Substitutions in a nanobody against a Streptococcus suis DUF4325 domain-containing protein

Target, the DUF4325 domain-containing protein: MITIRLNFKKSLIAISGREFGKDVYRNQIRNYLVGNEPVSLEFPDNIEAVASSFPQGLFSEELEKIGYEGVRKKYSVHSNVDGFVENFWESFE

Starting nanobody, numbered sequentially along the chain: DVQLQASGGGSVQAGGSLRLSCVASQNVLSFQVVGWYRQVPGSQRERVALIFGDTPFYAGSVEGRFTISRDNAKNSIYLQMNNLKPEDSAVYYCRAYTDRDYWGQGTQVTVSS

All structures and outcomes here are computed predictions, not measurements.

Candidate 1 introduces L50Y/Y97F into the starting nanobody, the current lead. L50 in CDR2 rests on target A49, while Y97 in CDR3 lies against target I13 and hydrogen-bonds to the S11 backbone. The variant is predicted to be a severely compromised binder. No reliable pose emerges. Losing the tyrosine hydroxyl or crowding target A49 could be responsible.

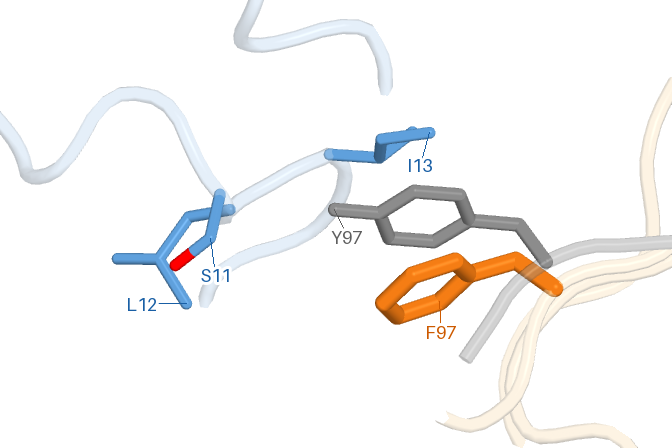
Y97F, overlaid on the earlier pose near target S11 and I13, with the old side chain gray, the new one orange and target residues blue. In every panel, a dashed line is a polar contact in that particular model; the text goes by what most predictions agree on, which may be fewer bonds.

Candidate 2 is Q32N/F52L. Q32 in CDR1 grazes target I13 and A14, and F52 in CDR2 covers target A14, I15, S16 and A51. With both in place, the binder is expected to fall far short of the current lead. Its placement becomes uncertain, perhaps because leucine cannot span the loops as the ring does, although Q32N may contribute.

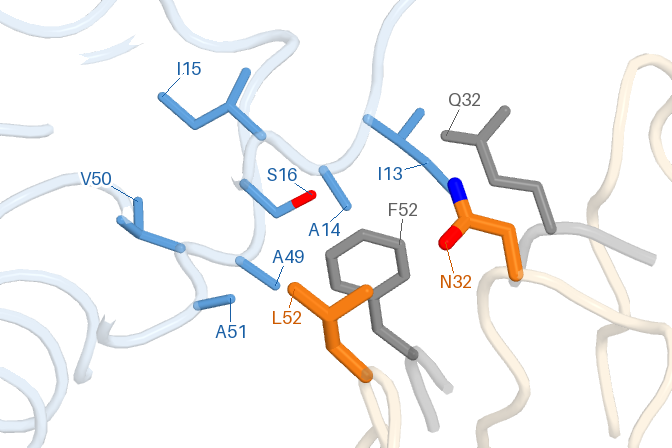
F52L and Q32N beside target I13 to S16 and A49 to A51.

Candidate 3, F57I/Y97L, replaces the CDR2 ring that contacts target A49, V50 and N87 and the tyrosine that meets target S11 and I13. In this binder, the pair sharply reduces predicted binding. No dependable complex results; branched aliphatic side chains may be poor substitutes for one or both flat rings.

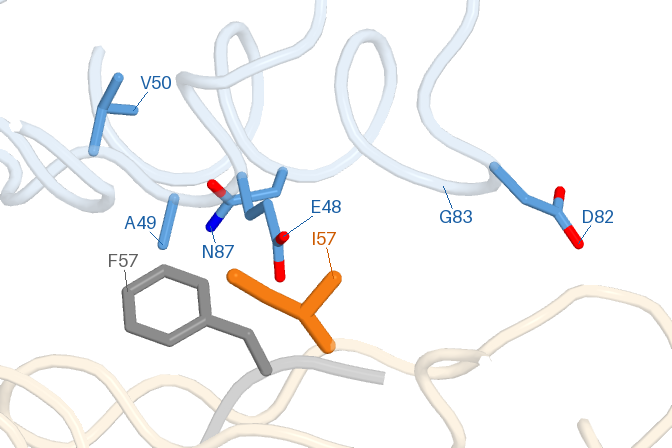
F57I near target A49, V50 and N87.

Candidate 4, T55E/D99G, alters a CDR2 and a CDR3 residue, neither in stable contact with the target. For modelled binding, the pair is beneficial, and it becomes the current lead. Binder E55 lies against target A51 and hydrogen-bonds to the backbone and side chain of S52, while binder G99 makes no lasting contact. The reach of glutamate is the likelier explanation.

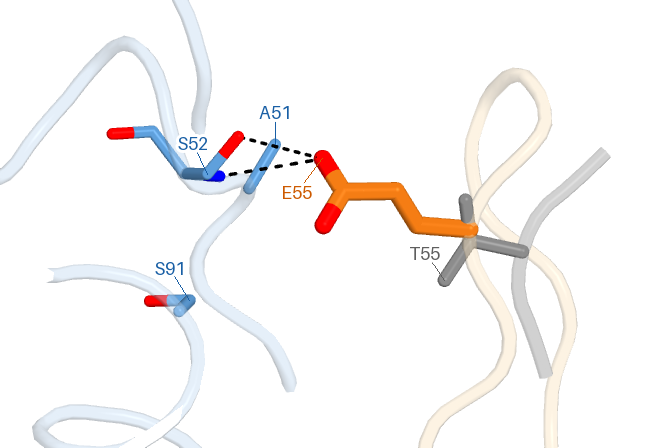
T55E with target A51, S52 and S91.

Candidate 5 is G53D, at a CDR2 glycine with no consistent target contact. Its affinity is estimated to be higher than that of the current lead, and it is carried forward. The aspartate sits against target A51, probably filling space that glycine leaves empty.

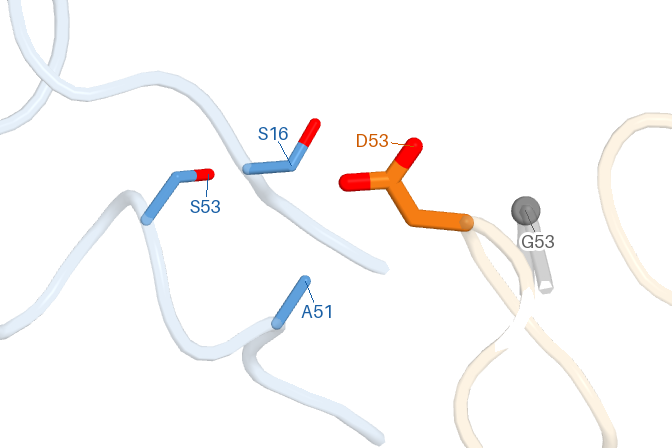
G53D with target S16, A51 and S53.

Candidate 6 is V33F/R95W/Y97M. V33 in CDR1 contacts target I13, R95 in CDR3 forms a salt bridge with target E48, and binder Y97 engages target S11 and I13. After these substitutions, the binder is predicted to hold on far more loosely than the current lead. It cannot be placed reliably. Loss of the charge pair, loss of the hydrogen bond and crowding at target I13 are all plausible causes.

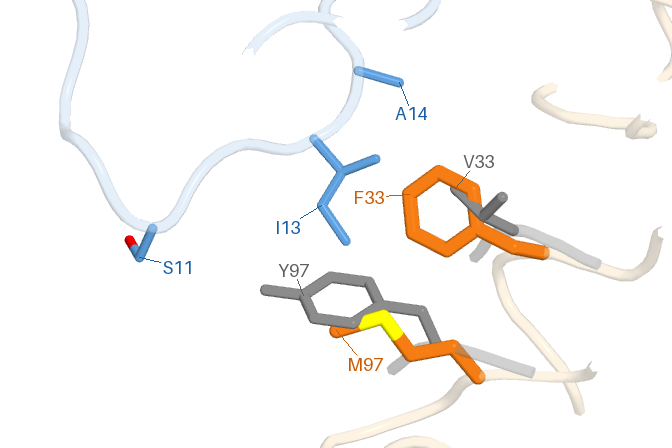
V33F and Y97M around target S11, I13 and A14.

Candidate 7 is D53T/F57P in CDR2. Both old residues touch target A51, and F57 also meets target A49, V50 and N87. The variant behaves in the prediction as a much poorer binder. Its pose is unresolved. Proline removes the ring and may distort the backbone, but its effect cannot be separated from that of D53T.

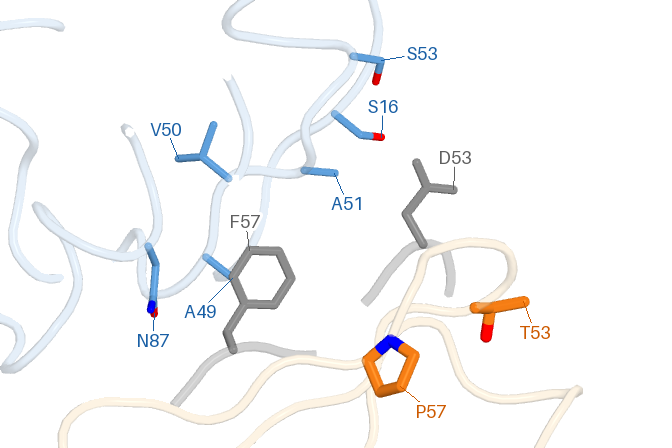
F57P and D53T, overlaid on the earlier pose near target A49, V50, A51 and N87.

Candidate 8, Q32S, shortens a CDR1 residue that has no persistent target contact in the current lead. With Q32S in place, the binder is predicted to roughly match that lead, which is retained. Serine also stays clear of the target, suggesting that this side chain contributes little.

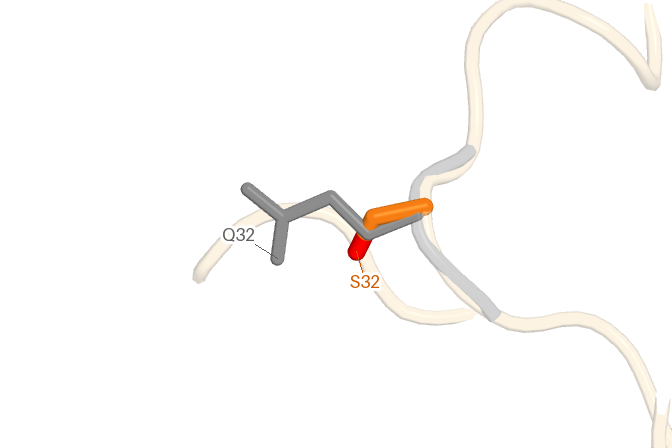
Q32S, with no target residue close enough to draw.

Candidate 9, D53L, replaces the CDR2 aspartate resting on target A51. The substitution leaves computed binding essentially unaltered and is not adopted. Leucine only brushes target S16 and A51, so the earlier gain may reflect replacing a flexible glycine more than adding a charge.

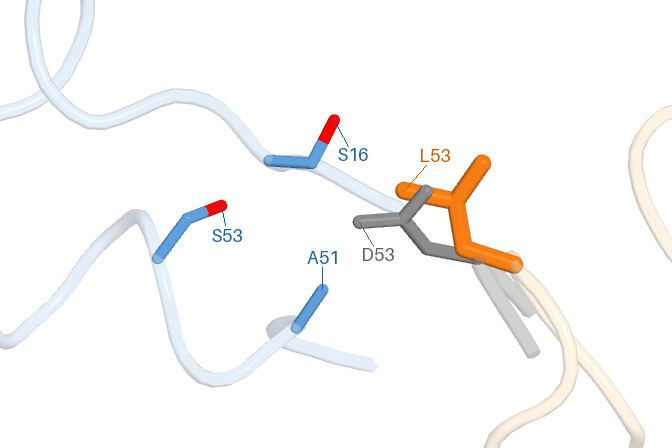
D53L with target S16, A51 and S53.

Candidate 10, V28L/P56I, changes CDR1 and CDR2 residues that do not regularly touch the target. For predicted binding, the pair is beneficial, and both substitutions are kept. Neither new residue engages the target, but binder A59 now rests on target D82 and binder S61 hydrogen-bonds to it through backbone and side chain, while binder L50 leaves target A49. Removing the proline may let CDR2 settle differently, though neither substitution is tested alone.

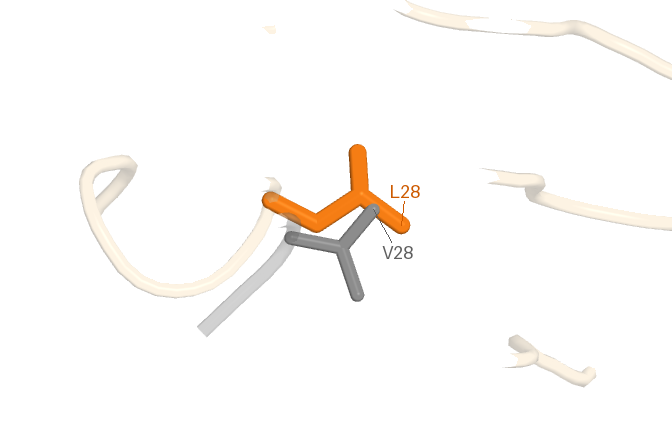
V28L, with no target residue near enough to show.

Candidate 11 is D54G/Y58W/D101S. D54 in CDR2 and D101 in CDR3 lack stable target contacts, and the backbone of Y58 in CDR2 hydrogen-bonds to target N87. The variant's estimated affinity exceeds that of the current lead, which it replaces. Binder W58 keeps the backbone bond and the other two positions remain unengaged, so the contacts do not explain the gain.

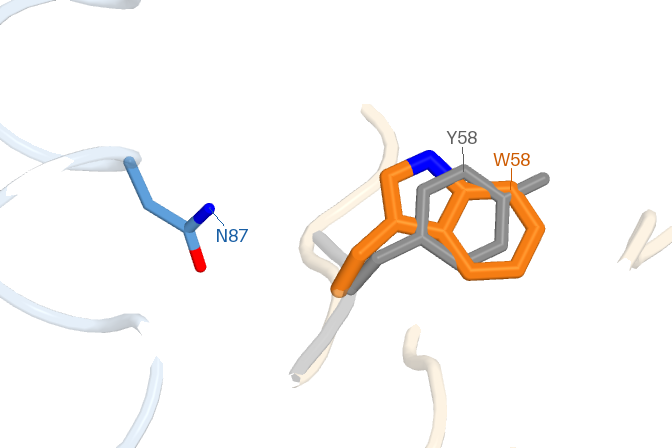
Y58W beside target N87.

Candidate 12 is F52Y/D53W in CDR2. F52 covers target A14, I15, S16, A49 and A51, and D53 adjoins target A51. With both in place, the binder is predicted to underperform the current lead. Binder Y52 keeps the ring contacts and adds a hydrogen bond to target S16, whereas binder W53 leaves target A51 and only skims S16. The new bond may not repay the cost of burying a hydroxyl or accommodating tryptophan.

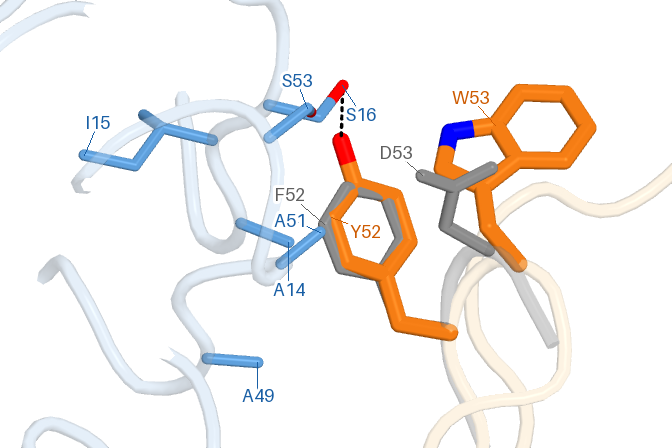
F52Y and D53W near target A14 to S16, A49 and A51.

Candidate 13 is F57Y/W58Y, also in CDR2. F57 contacts target A49, V50 and N87, and the W58 backbone bonds to target N87. In this binder, the pair reduces modelled binding. Binder Y57 adds hydrogen bonds to the target backbone at V50 and A51, but binder Y58 loses its bond and binder E55 no longer presses against target S52. A small shift that favors new bonds at the expense of existing contacts could explain this.

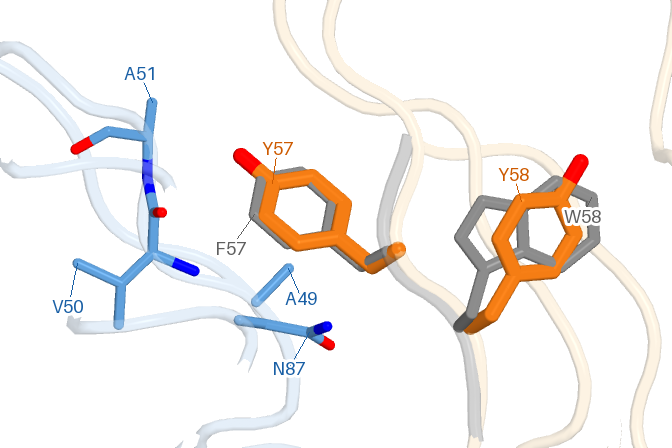
F57Y and W58Y with target A49, V50, A51 and N87.

Candidate 14, F57L, changes only the CDR2 ring lying against target A49, V50 and N87. For predicted binding, it is strongly detrimental. Leucine still reaches target A49 and N87 but loses V50, which binder F52 now touches. This isolated substitution suggests that the site needs the breadth of an aromatic ring, and that hydrophobicity alone is insufficient.

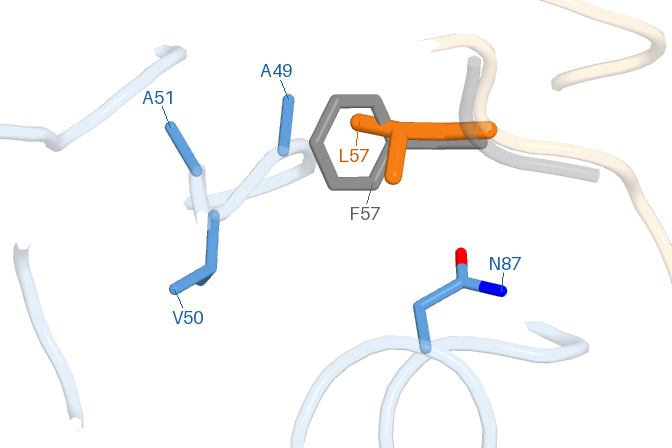
F57L with target A49, V50, A51 and N87.

Candidate 15, E55T, reverts the CDR2 glutamate that contacts target A51 and hydrogen-bonds to S52. Its affinity is estimated to be lower than that of the current lead. Threonine makes no sustained contact, and the backbone bond from binder W58 to target N87 also disappears. This supports E55 as a source of the gain in candidate 4.

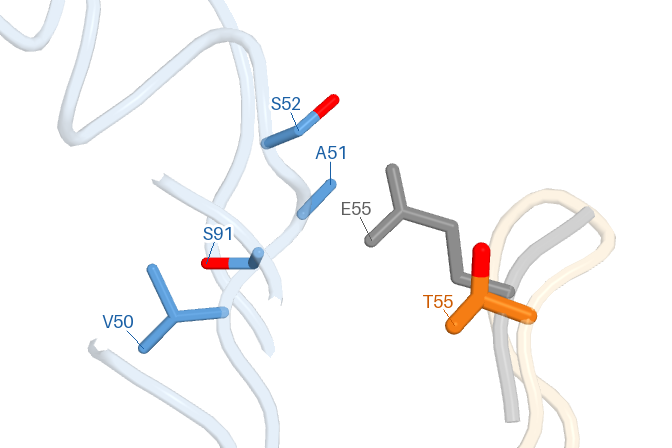
E55T near target A51, S52 and S91.

Candidate 16 is E55D/A59L in CDR2, where E55 engages target A51 and S52, and A59 now only grazes target D82. After these substitutions, the binder is expected to hold on much more loosely than the current lead. Binder D55 scarcely reaches target S52. Binder L59 rests on target D82, but the hydrogen bonds from binder G60 and S61 to that residue vanish, as does the bond from binder W58 to target N87. Aspartate is probably too short, and leucine may push the neighboring backbone away.

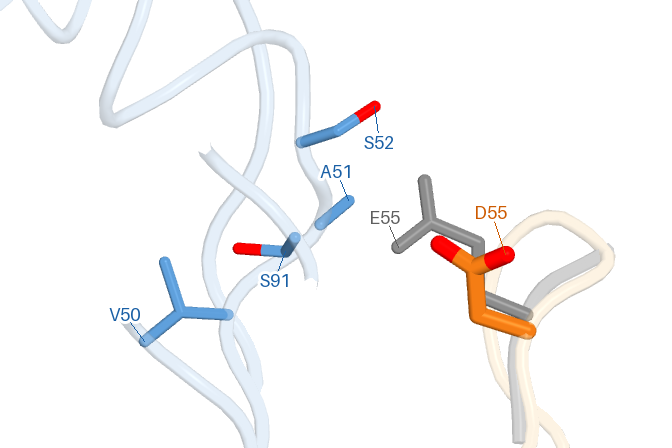
E55D near target A51, S52 and S91.

Candidate 17, F57D/A59R, replaces the CDR2 ring on target A49, V50 and N87 and the alanine beside target D82. The variant is modelled as a greatly weakened binder. No trustworthy pose is obtained. A charge in place of the ring is a likely cause, and the bulk of arginine may add to it.

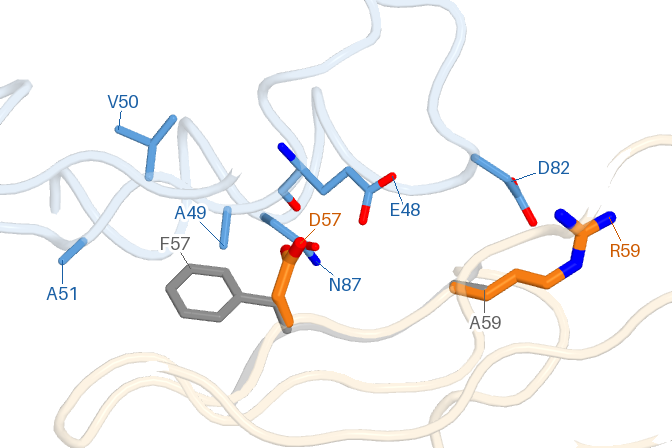
F57D and A59R, overlaid on the earlier pose near target A49, V50, D82 and N87.

The best design overall is candidate 11, which carries V28L/G53D/D54G/T55E/P56I/Y58W/D99G/D101S. It is predicted to bind far better than the starting nanobody, with a confidently modelled interface.

Final sequence: DVQLQASGGGSVQAGGSLRLSCVASQNLLSFQVVGWYRQVPGSQRERVALIFDGEIFWAGSVEGRFTISRDNAKNSIYLQMNNLKPEDSAVYYCRAYTGRSYWGQGTQVTVSS

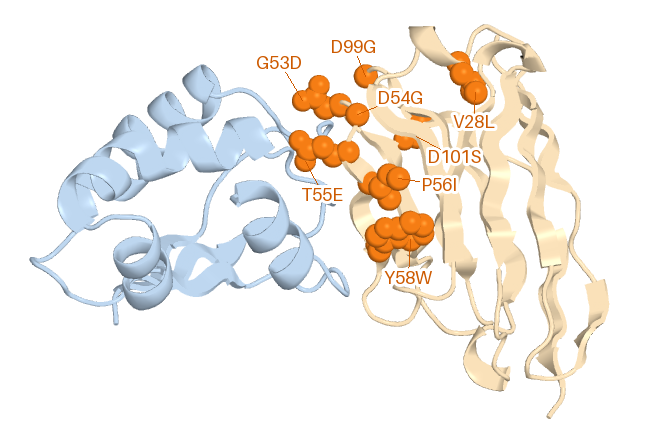
The final complex, with the target pale blue, the binder pale orange and side chains that differ from the start as orange spheres.

The predictions favor a binder with phenylalanines at 52 and 57, the first covering target A14 to S16, A49 and A51, and the second target A49, V50 and N87. Binder position 55 does best with glutamate, long enough to hydrogen-bond to target S52, and at 53 aspartate improves on glycine, with leucine about as good. Binder residues 58 to 61 should preserve their hydrogen bonds to target N87 and D82, probably helped by a small residue at 59. The favored design also keeps binder V33, R95 and Y97 around target I13, with R95 paired to target E48 and Y97 bonded to the target S11 backbone, although these positions are changed only in combination. Framework Y37 and R47, never varied, supply further hydrogen bonds around target E48, D82 and N87. The clearest things to avoid are losing the ring at binder position 57 and shortening E55. Combined substitutions also argue against replacing F52 or Y97, and against assuming that an extra hydroxyl at 52 or 57 helps simply because it forms a hydrogen bond.